Client: What is the target, and where does the binder sit?

Consultant: It is a CD-NTase-associated protein 12/Pycsar effector protein TIR domain-containing protein from Candidatus Curtissbacteria, possibly just one domain of it. The binder, a nanobody, is modelled against helices and loops that mix charged, polar and hydrophobic side chains. All structures and binding outcomes here are computed, not measured.

Client: The target sequence is: MIYITSTIHHSWNRKFNAKLCEALEKRGIKVYLPQRDTIQDKKIIFKQNHRVISRVKAVLAIAINESPNWGVEIGFSYGIGKKVIALTQARHEIPLMAKSMFSEVLEVKDPNNIKEYIDRLVKIIPQDN

The starting nanobody is: DVQLVESGGGSVQAGGSLRLSCAASGRTSSMNYMAWFRQAPGKEREFVVAINMRRGMISYADSVKGRFTISVDNAKDTVYLQMNSLKPEDTAVYYCAAFKFDPETGKAKDYWGLGTQVTVSS

The predicted pose of the binder on its target:
Amino acid sequence: MIYITSTIHHSWNRKFNAKLCEALEKRGIKVYLPQRDTIQDKKIIFKQNHRVISRVKAVLAIAINESPNWGVEIGFSYGIGKKVIALTQARHEIPLMAKSMFSEVLEVKDPNNIKEYIDRLVKIIPQDN
Amino acid sequence: DVQLVESGGGSVQAGGSLRLSCAASGRTSSMNYMAWFRQAPGKEREFVVAINMRRGMISYADSVKGRFTISVDNAKDTVYLQMNSLKPEDTAVYYCAAFKFDPETGKAKDYWGLGTQVTVSS
Repeated sequence: MIYITSTIHHSWNRKFNAKLCEALEKRGIKVYLPQRDTIQDKKIIFKQNHRVISRVKAVLAIAINESPNWGVEIGFSYGIGKKVIALTQARHEIPLMAKSMFSEVLEVKDPNNIKEYIDRLVKIIPQDN
Repeated sequence: DVQLVESGGGSVQAGGSLRLSCAASGRTSSMNYMAWFRQAPGKEREFVVAINMRRGMISYADSVKGRFTISVDNAKDTVYLQMNSLKPEDTAVYYCAAFKFDPETGKAKDYWGLGTQVTVSS
């Protein structure tokens, strides 16, 4: 199972995160998507997400329209020894501290064209057998 | 549009048990979460328990863990809350809630029942 960290403050990210999750699940990847899979109660959001990040094989970071919470989740994931994989449109624009925490970076020209890169993305995601 | 109707509330002495039911007008299996919340007079509504319908994962509030159990009967589109070892501080209106994720918008829509009263006497 992988955890997707991405902002939900932009409508593009909310929609993109859902489409990418669906594409990964169609390839047999178990995905935790916080906007879908976390109960949206302010008092328990952190506890749920923190517990899941502690148990996943890897974290997939959407390095597009980044938010402060995106950076926090990457830092936490790296700090507890989780593999962090990034999807970006512009590798050179990723903040150095976050970029230094990524074990893999997939740079794509058009993030909306999921069909073009989904095979490459699946190859870099750790799998259980 | 989904409607949720709670039942099974009432009065009980401390240490007693109650079973709440929530009948859904739509299919419970189509929801991402089913949950129970509660609100005591003069307090904010608080989370009690939820079940993730895709994964079966259950999350309890610390105050009810080990005493309350959520279950779902998808054939009857009904969610249950078994409440054991009830305490006076469990006195509240209990609300059933359902959450459905819309992948086209990337947002969840929530549905709420009108609530059922639970009163626990010393």

How do they meet?

Consultant: Numbering runs sequentially along each chain, without an antibody scheme. Binder Tyr33 in CDR1 lies against target Asp37 to Ile39, Arg54 in CDR2 pairs with target Glu25, and Phe101 in CDR3 covers target Ala18, Gln35 and Arg36. Each trial makes substitutions in the parent sequence, the best binder so far, and is compared with it.

Client: What comes of Asn32 to Gln, Phe101 to Leu, Gly106 to Asn and Lys107 to Arg?

Consultant: The design ranks far worse. In the parent sequence, Phe101 supplies a broad ring, the Gly106 backbone hydrogen-bonds to target Gln35, Lys107 lies against target Arg14, and Asn32 grazes target Arg36. The variant cannot be placed reliably, so no new contacts explain the result.

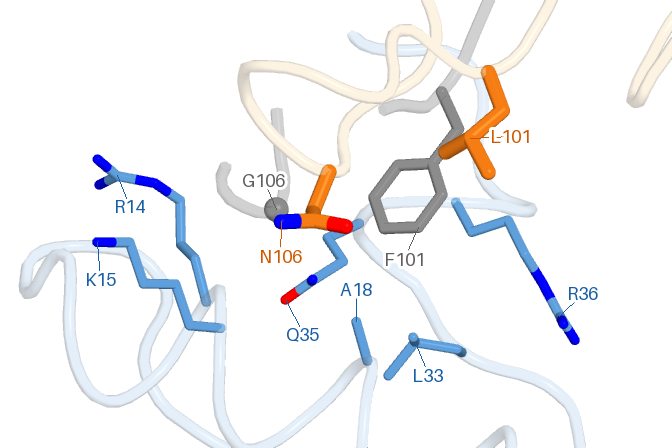
Binder Gly106 to Asn and Phe101 to Leu near target Arg14, Gln35 and Arg36, with old side chains gray, new ones orange and target residues blue. Throughout, dashed lines are the polar contacts of just the one model drawn; the text counts only contacts that most of the models share.

Client: And Tyr33 to Asn, Arg55 to Asn, Phe101 to Tyr and Lys107 to Tyr?

Consultant: Predicted affinity rises, and this becomes the parent sequence. Asn33 keeps the hydrogen bond to the target's Asp37 backbone, while Tyr101 and Tyr107 add bonds to target Gln35 and Arg14, respectively. Replacing binder Arg55 sacrifices a bond to the target's Val31 backbone. However, removing its charge and that of Lys107 may ease repulsion from target Arg36 and Arg14. No single substitution can take the credit.

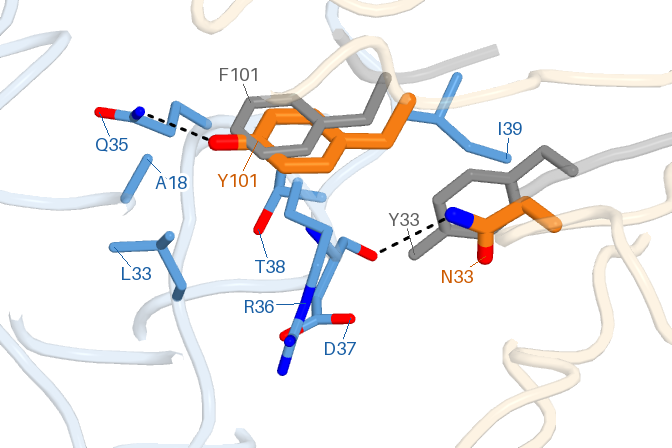
Binder Tyr33 to Asn and Phe101 to Tyr along target Gln35 to Ile39.

Client: What about Phe99 to Met, in CDR3?

Consultant: It is predicted to bind more weakly. Phenylalanine rests against target Ile39, whereas methionine only brushes nearby residues, suggesting that a flexible chain replaces the ring poorly. Binder Tyr107 also loses its hydrogen bond to target Arg14.

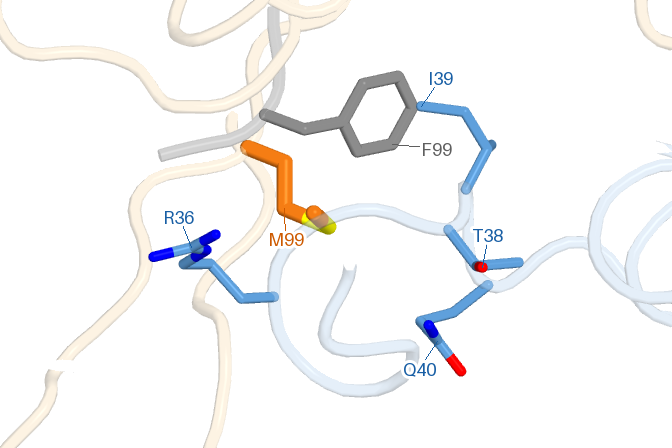
Binder Phe99 to Met near target Thr38, Ile39 and Gln40.

Client: And Phe99 to Leu?

Consultant: This ranks worse. Leucine still reaches target Ile39 and adds Asp37 and Thr38, but the binder shifts, separating its Asn33 from target Ile39 and its Glu44 from target Lys43. Hydrophobicity alone seems insufficient here; the flat ring may help seat the binder.

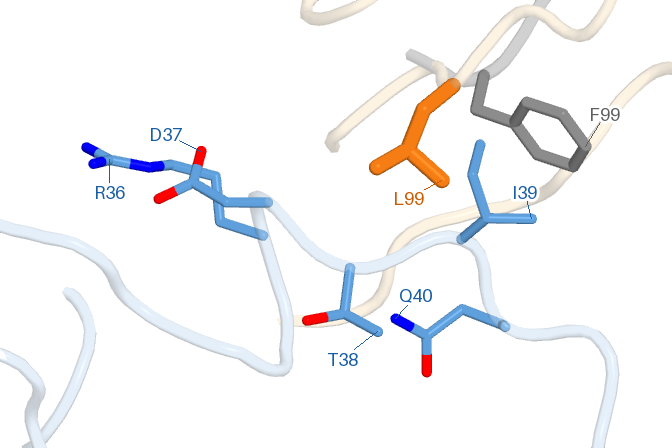
Binder Phe99 to Leu beside target Asp37, Thr38 and Ile39.

Client: How do Asn33 to Gly, Ser59 to Arg, Tyr101 to Ser and Glu104 to Val fare?

Consultant: The modelled interface deteriorates sharply. Gly33 loses the bond to target Asp37, and Ser101 leaves target Gln35 and Arg36 for Gln40. In a shifted pose, Arg59 reaches target Lys47 and Val104 meets target Arg14 and Lys15, but salt bridges to target Glu25 and Lys47 disappear. Shrinking the side chains at 33 and 101 may remove support that these additions cannot replace.

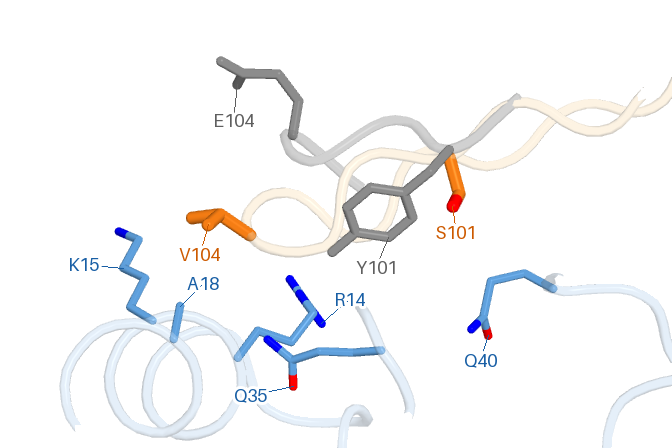
Binder Tyr101 to Ser and Glu104 to Val near target Lys15, Gln35 and Gln40, with the old binder overlaid on the new pose.

Client: What does Asn33 to Val do alone?

Consultant: Predicted affinity falls. Valine preserves contact with target Ile39, but its short, nonpolar side chain cannot hydrogen-bond to the target's Asp37 backbone. The likely cost is letting go of Asp37 with nothing in exchange.

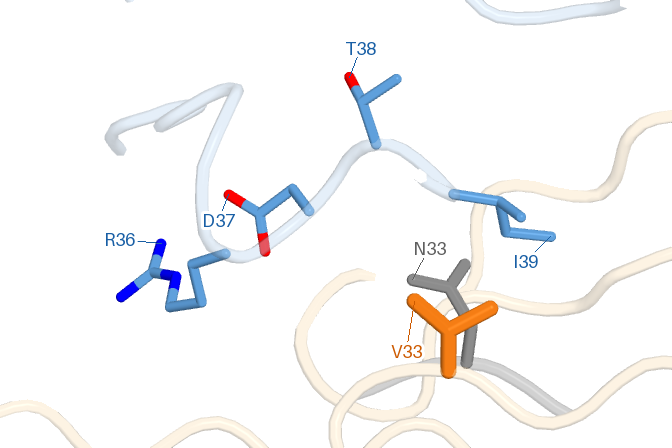
Binder Asn33 to Val beside target Asp37 and Ile39.

Client: And Asn33 to Gly with Tyr101 to Glu?

Consultant: That is a far poorer predicted binder. It removes side chains that hydrogen-bond to target Asp37 and Gln35, including the ring against target Arg36. Glutamate might seem a natural partner for that arginine, but without a dependable pose its contacts are unknown.

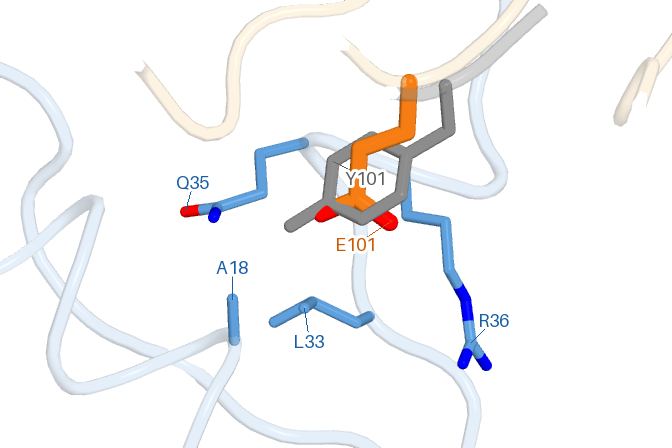
Binder Tyr101 to Glu near target Gln35 and Arg36.

Client: What happens with Ala108 to Gln, in CDR3?

Consultant: The modelled interface improves, and Gln108 joins the parent sequence. Alanine hardly reaches target Gln35, whereas glutamine hydrogen-bonds to the backbone of target Gln35, Arg36 and Thr38. Its longer reach and its amide, both a donor and an acceptor, apparently suit this loop, even though binder Glu44 loses its salt bridge to target Lys43.

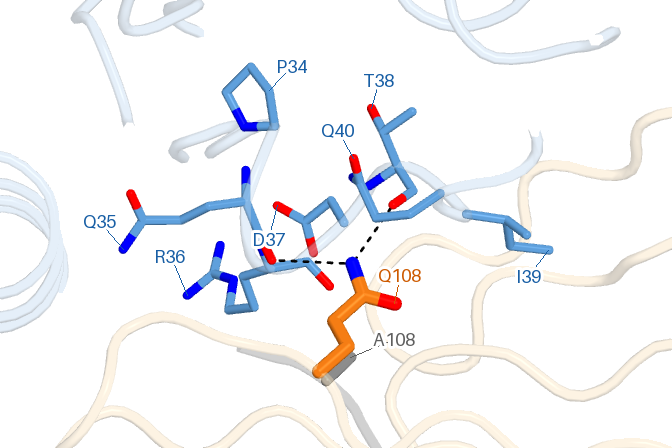
Binder Ala108 to Gln beside target Gln35, Arg36 and Thr38.

Client: What about Asn32 to Ile, Tyr101 to Gly, Pro103 to His and Tyr107 to Arg?

Consultant: Predicted affinity falls steeply. Ile32 gains contact with target Arg36 and Asp37, and His103 with target Ala18, Gln35 and Arg36. Yet neither Gly101 nor Arg107 holds onto the target, where both tyrosines offer packing and hydrogen bonds. Those losses probably dominate, and target Arg14 may repel the new arginine.

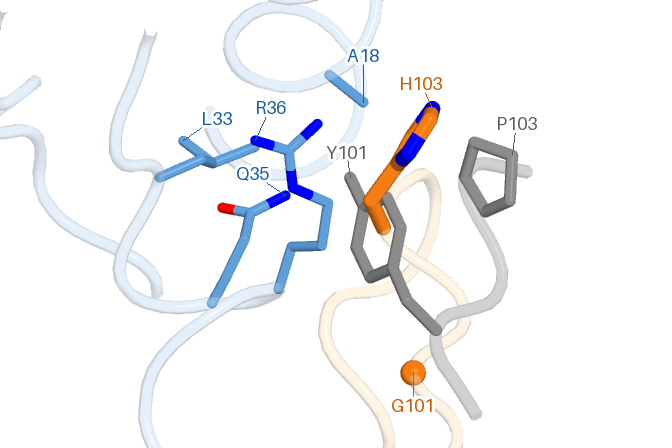
Binder Pro103 to His and Tyr101 to Gly near target Ala18, Gln35 and Arg36.

Client: And Phe99 to Tyr?

Consultant: It ranks about the same, so the parent sequence keeps phenylalanine. Either ring lies against target Ile39, consistent with aromatic shape being what matters. New polar contacts elsewhere, to target Lys43 and Gln48, bring no clear benefit.

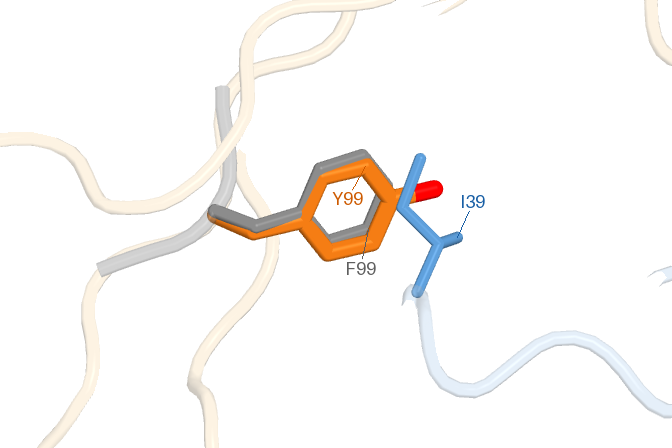
Binder Phe99 to Tyr beside target Ile39.

Client: How about Ile58 to Val, Tyr101 to Arg, Thr105 to Val and Gln108 to Met?

Consultant: The variant is predicted to bind much more weakly. Val58 retains the backbone bond to target Arg51, but Met108 trades glutamine's hydrogen bonds for contact with target Gln40. Arg101 bonds to the target's Gln35 backbone without reproducing the ring's packing. The pose moves, and both Val105 and Tyr107 lose target Arg14, so the damage seems spread across CDR3.

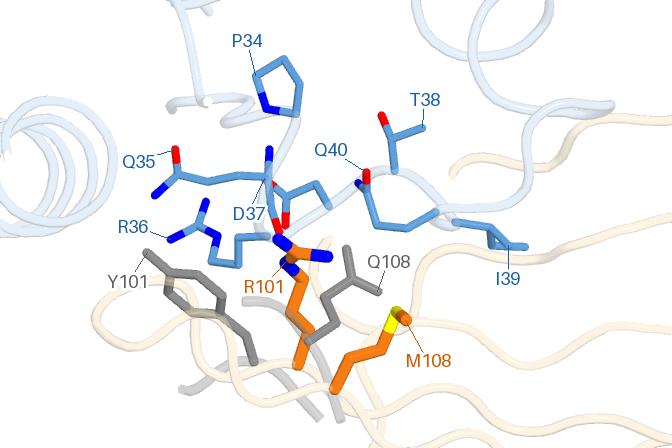
Binder Gln108 to Met and Tyr101 to Arg along target Pro34 to Gln40.

Client: In CDR2, what follows from Ala50 to Trp, Arg54 to Lys, Met57 to Gln and Ser59 to Asp?

Consultant: The design ranks far worse. Trp50 adds contact with target Gln48, and Asp59 pairs with target Arg51. But Gln57 largely withdraws from target Val52, and Lys54 loses arginine's salt bridges to target Glu25 and Asp37. Charge alone may not replace arginine's reach and forked tip, although this trial does not isolate that change.

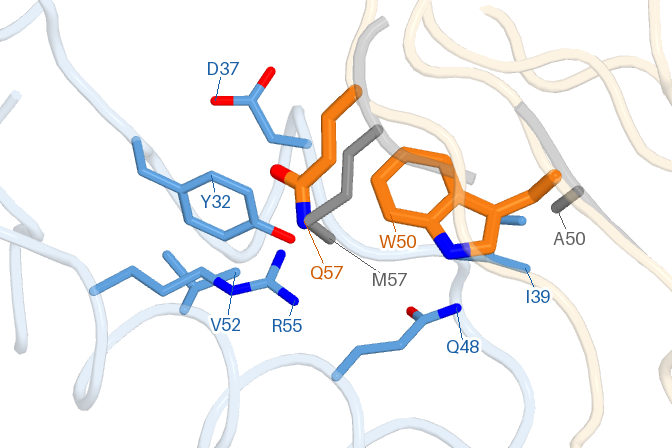
Binder Ala50 to Trp and Met57 to Gln near target Ile39, Gln48 and Val52.

Client: And Asn32 to Asp with Ser59 to Asn?

Consultant: Predicted affinity is essentially unchanged, and neither is kept. Position 32 still only skims target Arg36, so the added charge forms no salt bridge. Asn59 sits more fully against target Gln48 than serine does, while binder Arg54 loses target Glu25. Gains and losses may cancel.

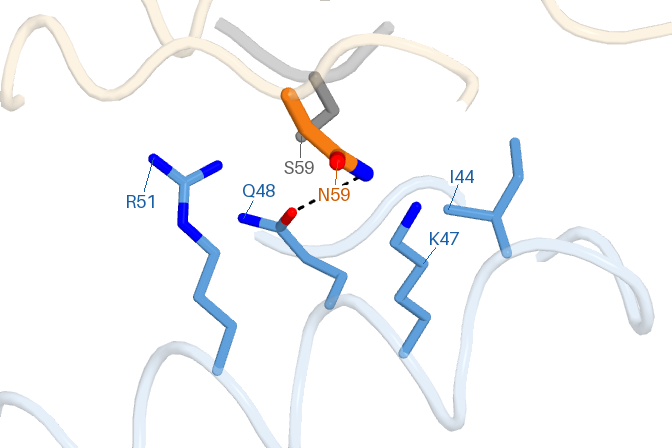
Binder Ser59 to Asn near target Gln48 and Arg51.

Client: What about Arg54 to Gln, Ile58 to Phe, Phe99 to Tyr and Tyr101 to Ser?

Consultant: The modelled interface deteriorates badly. Neutral Gln54 forfeits the salt bridges, and Phe58 loses the backbone bond to target Arg51. Ser101 contacts target Arg36 but no longer Gln35. Tyr99 stays on target Ile39 and is tolerated alone, so the other substitutions are likelier causes.

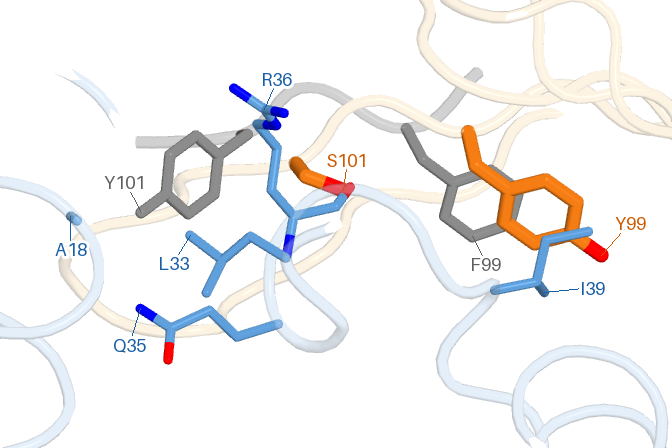
Binder Tyr101 to Ser and Phe99 to Tyr near target Gln35, Arg36 and Ile39.

Client: How do Asn33 to Leu and Tyr101 to Phe fare?

Consultant: The pair is predicted to bind more tightly, and both enter the parent sequence. Each gives up a hydrogen bond, but Leu33 rests against target Asp37 and Ile39, and Phe101 adds target Ala18 and Leu33 to its contacts with Gln35 and Arg36. The binder's framework Phe37 also meets target Ile39 and Ile44. Better nonpolar fit plausibly outweighs the lost bonds, with leucine reaching Asp37 where valine does not, though the two contributions cannot be separated.

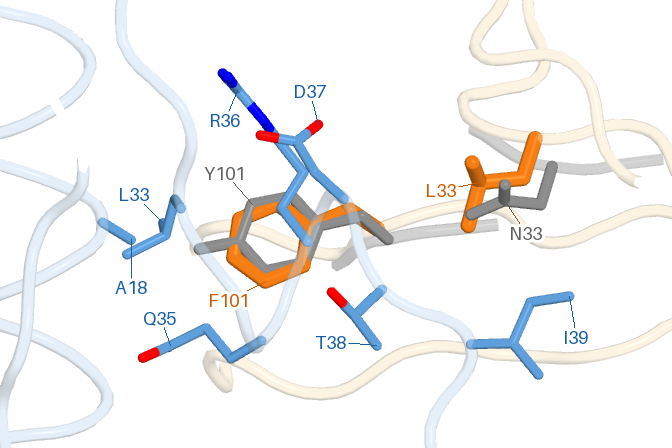
Binder Tyr101 to Phe and Asn33 to Leu near target Ala18, Leu33, Asp37 and Ile39.

Client: And binder Leu33 to Tyr, Arg54 to Glu, Thr105 to Asp and Gln108 to Tyr?

Consultant: This is a much poorer predicted binder. Tyr33 bonds to the target's Asp37 backbone, and Asp105 keeps its backbone bond to target Arg14. However, Glu54 disengages, plausibly repelled by target Glu25, and Tyr108 touches target Gln40 without glutamine's hydrogen bonds. Binder Phe37 also loses its hydrophobic contacts.

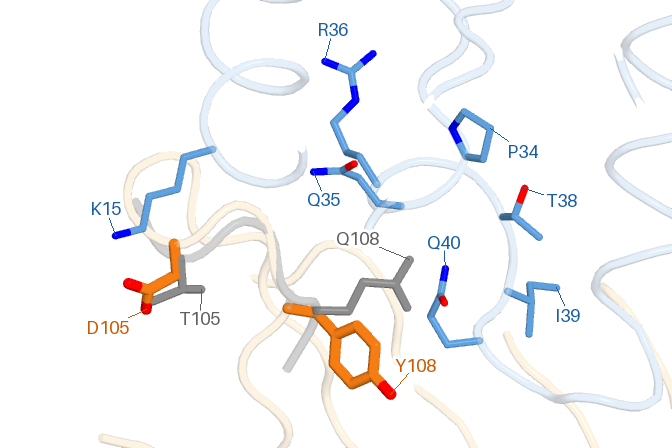
Binder Gln108 to Tyr and Thr105 to Asp near target Lys15, Gln35 and Gln40.

Client: What about binder Leu33 to Trp, Asn52 to Asp, Ser59 to Gly and Phe99 to Met?

Consultant: Predicted affinity falls sharply. Trp33 keeps target Ile39 but loses Asp37, and Asp52 replaces a hydrogen bond to that same aspartate with a nearby like charge. Gly59 loses the bond to target Gln48, while Met99 leaves target Ile39. Repulsion and lost packing probably both contribute.

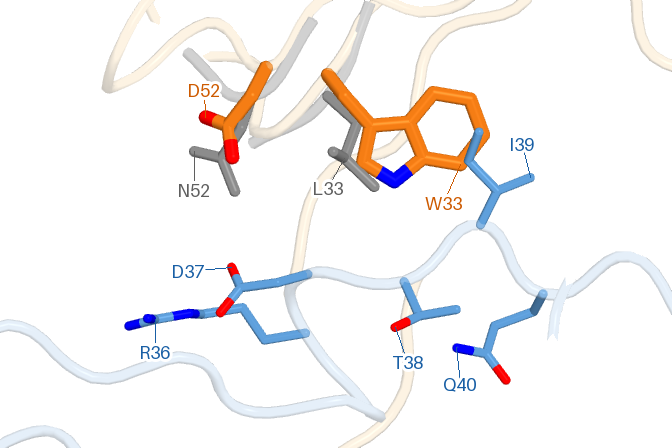
Binder Leu33 to Trp and Asn52 to Asp beside target Asp37 and Ile39.

Client: Which design is best overall?

Consultant: It carries Tyr33 to Leu, Arg55 to Asn, Lys107 to Tyr and Ala108 to Gln, with position 101 back at phenylalanine. It ranks far better than the start, and its interface is confidently predicted.

Its sequence is: DVQLVESGGGSVQAGGSLRLSCAASGRTSSMNLMAWFRQAPGKEREFVVAINMRNGMISYADSVKGRFTISVDNAKDTVYLQMNSLKPEDTAVYYCAAFKFDPETGYQKDYWGLGTQVTVSS

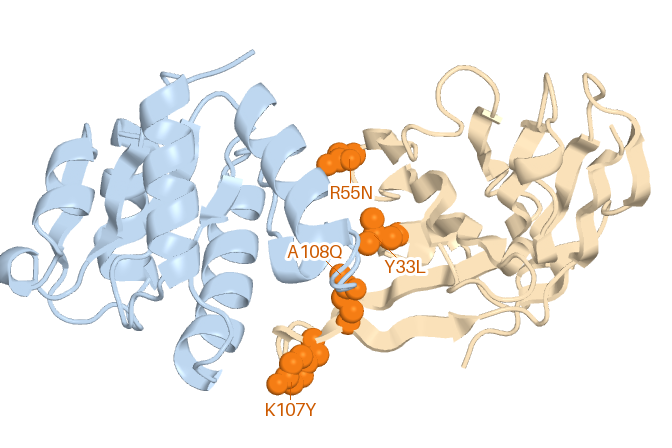
The whole final complex, with the target pale blue, the binder pale orange and side chains that differ from the start as orange spheres.

Client: So what does this target want from a binder?

Consultant: The predictions favor a close fit around the target stretch from Gln35 to Gln40. The clearest evidence supports glutamine at binder position 108, bonding to that backbone, and an aromatic ring at 99 against target Ile39. Binder Leu33 and framework Phe37 and Phe47 surround the same isoleucine.

Combined substitutions suggest, less firmly, an aromatic ring at 101 over target Gln35 and Arg36, tyrosine at 107 against target Arg14, and arginine at 54 facing target Glu25. Neutral, polar Asn52 and Ser59 supply hydrogen bonds to target Asp37 and Gln48.

The predictions disfavor removing the rings at 99 or 101, placing valine or glycine at 33, losing the amide at 108, and putting acidic side chains beside target Glu25 or Asp37. Extra contacts elsewhere do not appear to repay those losses.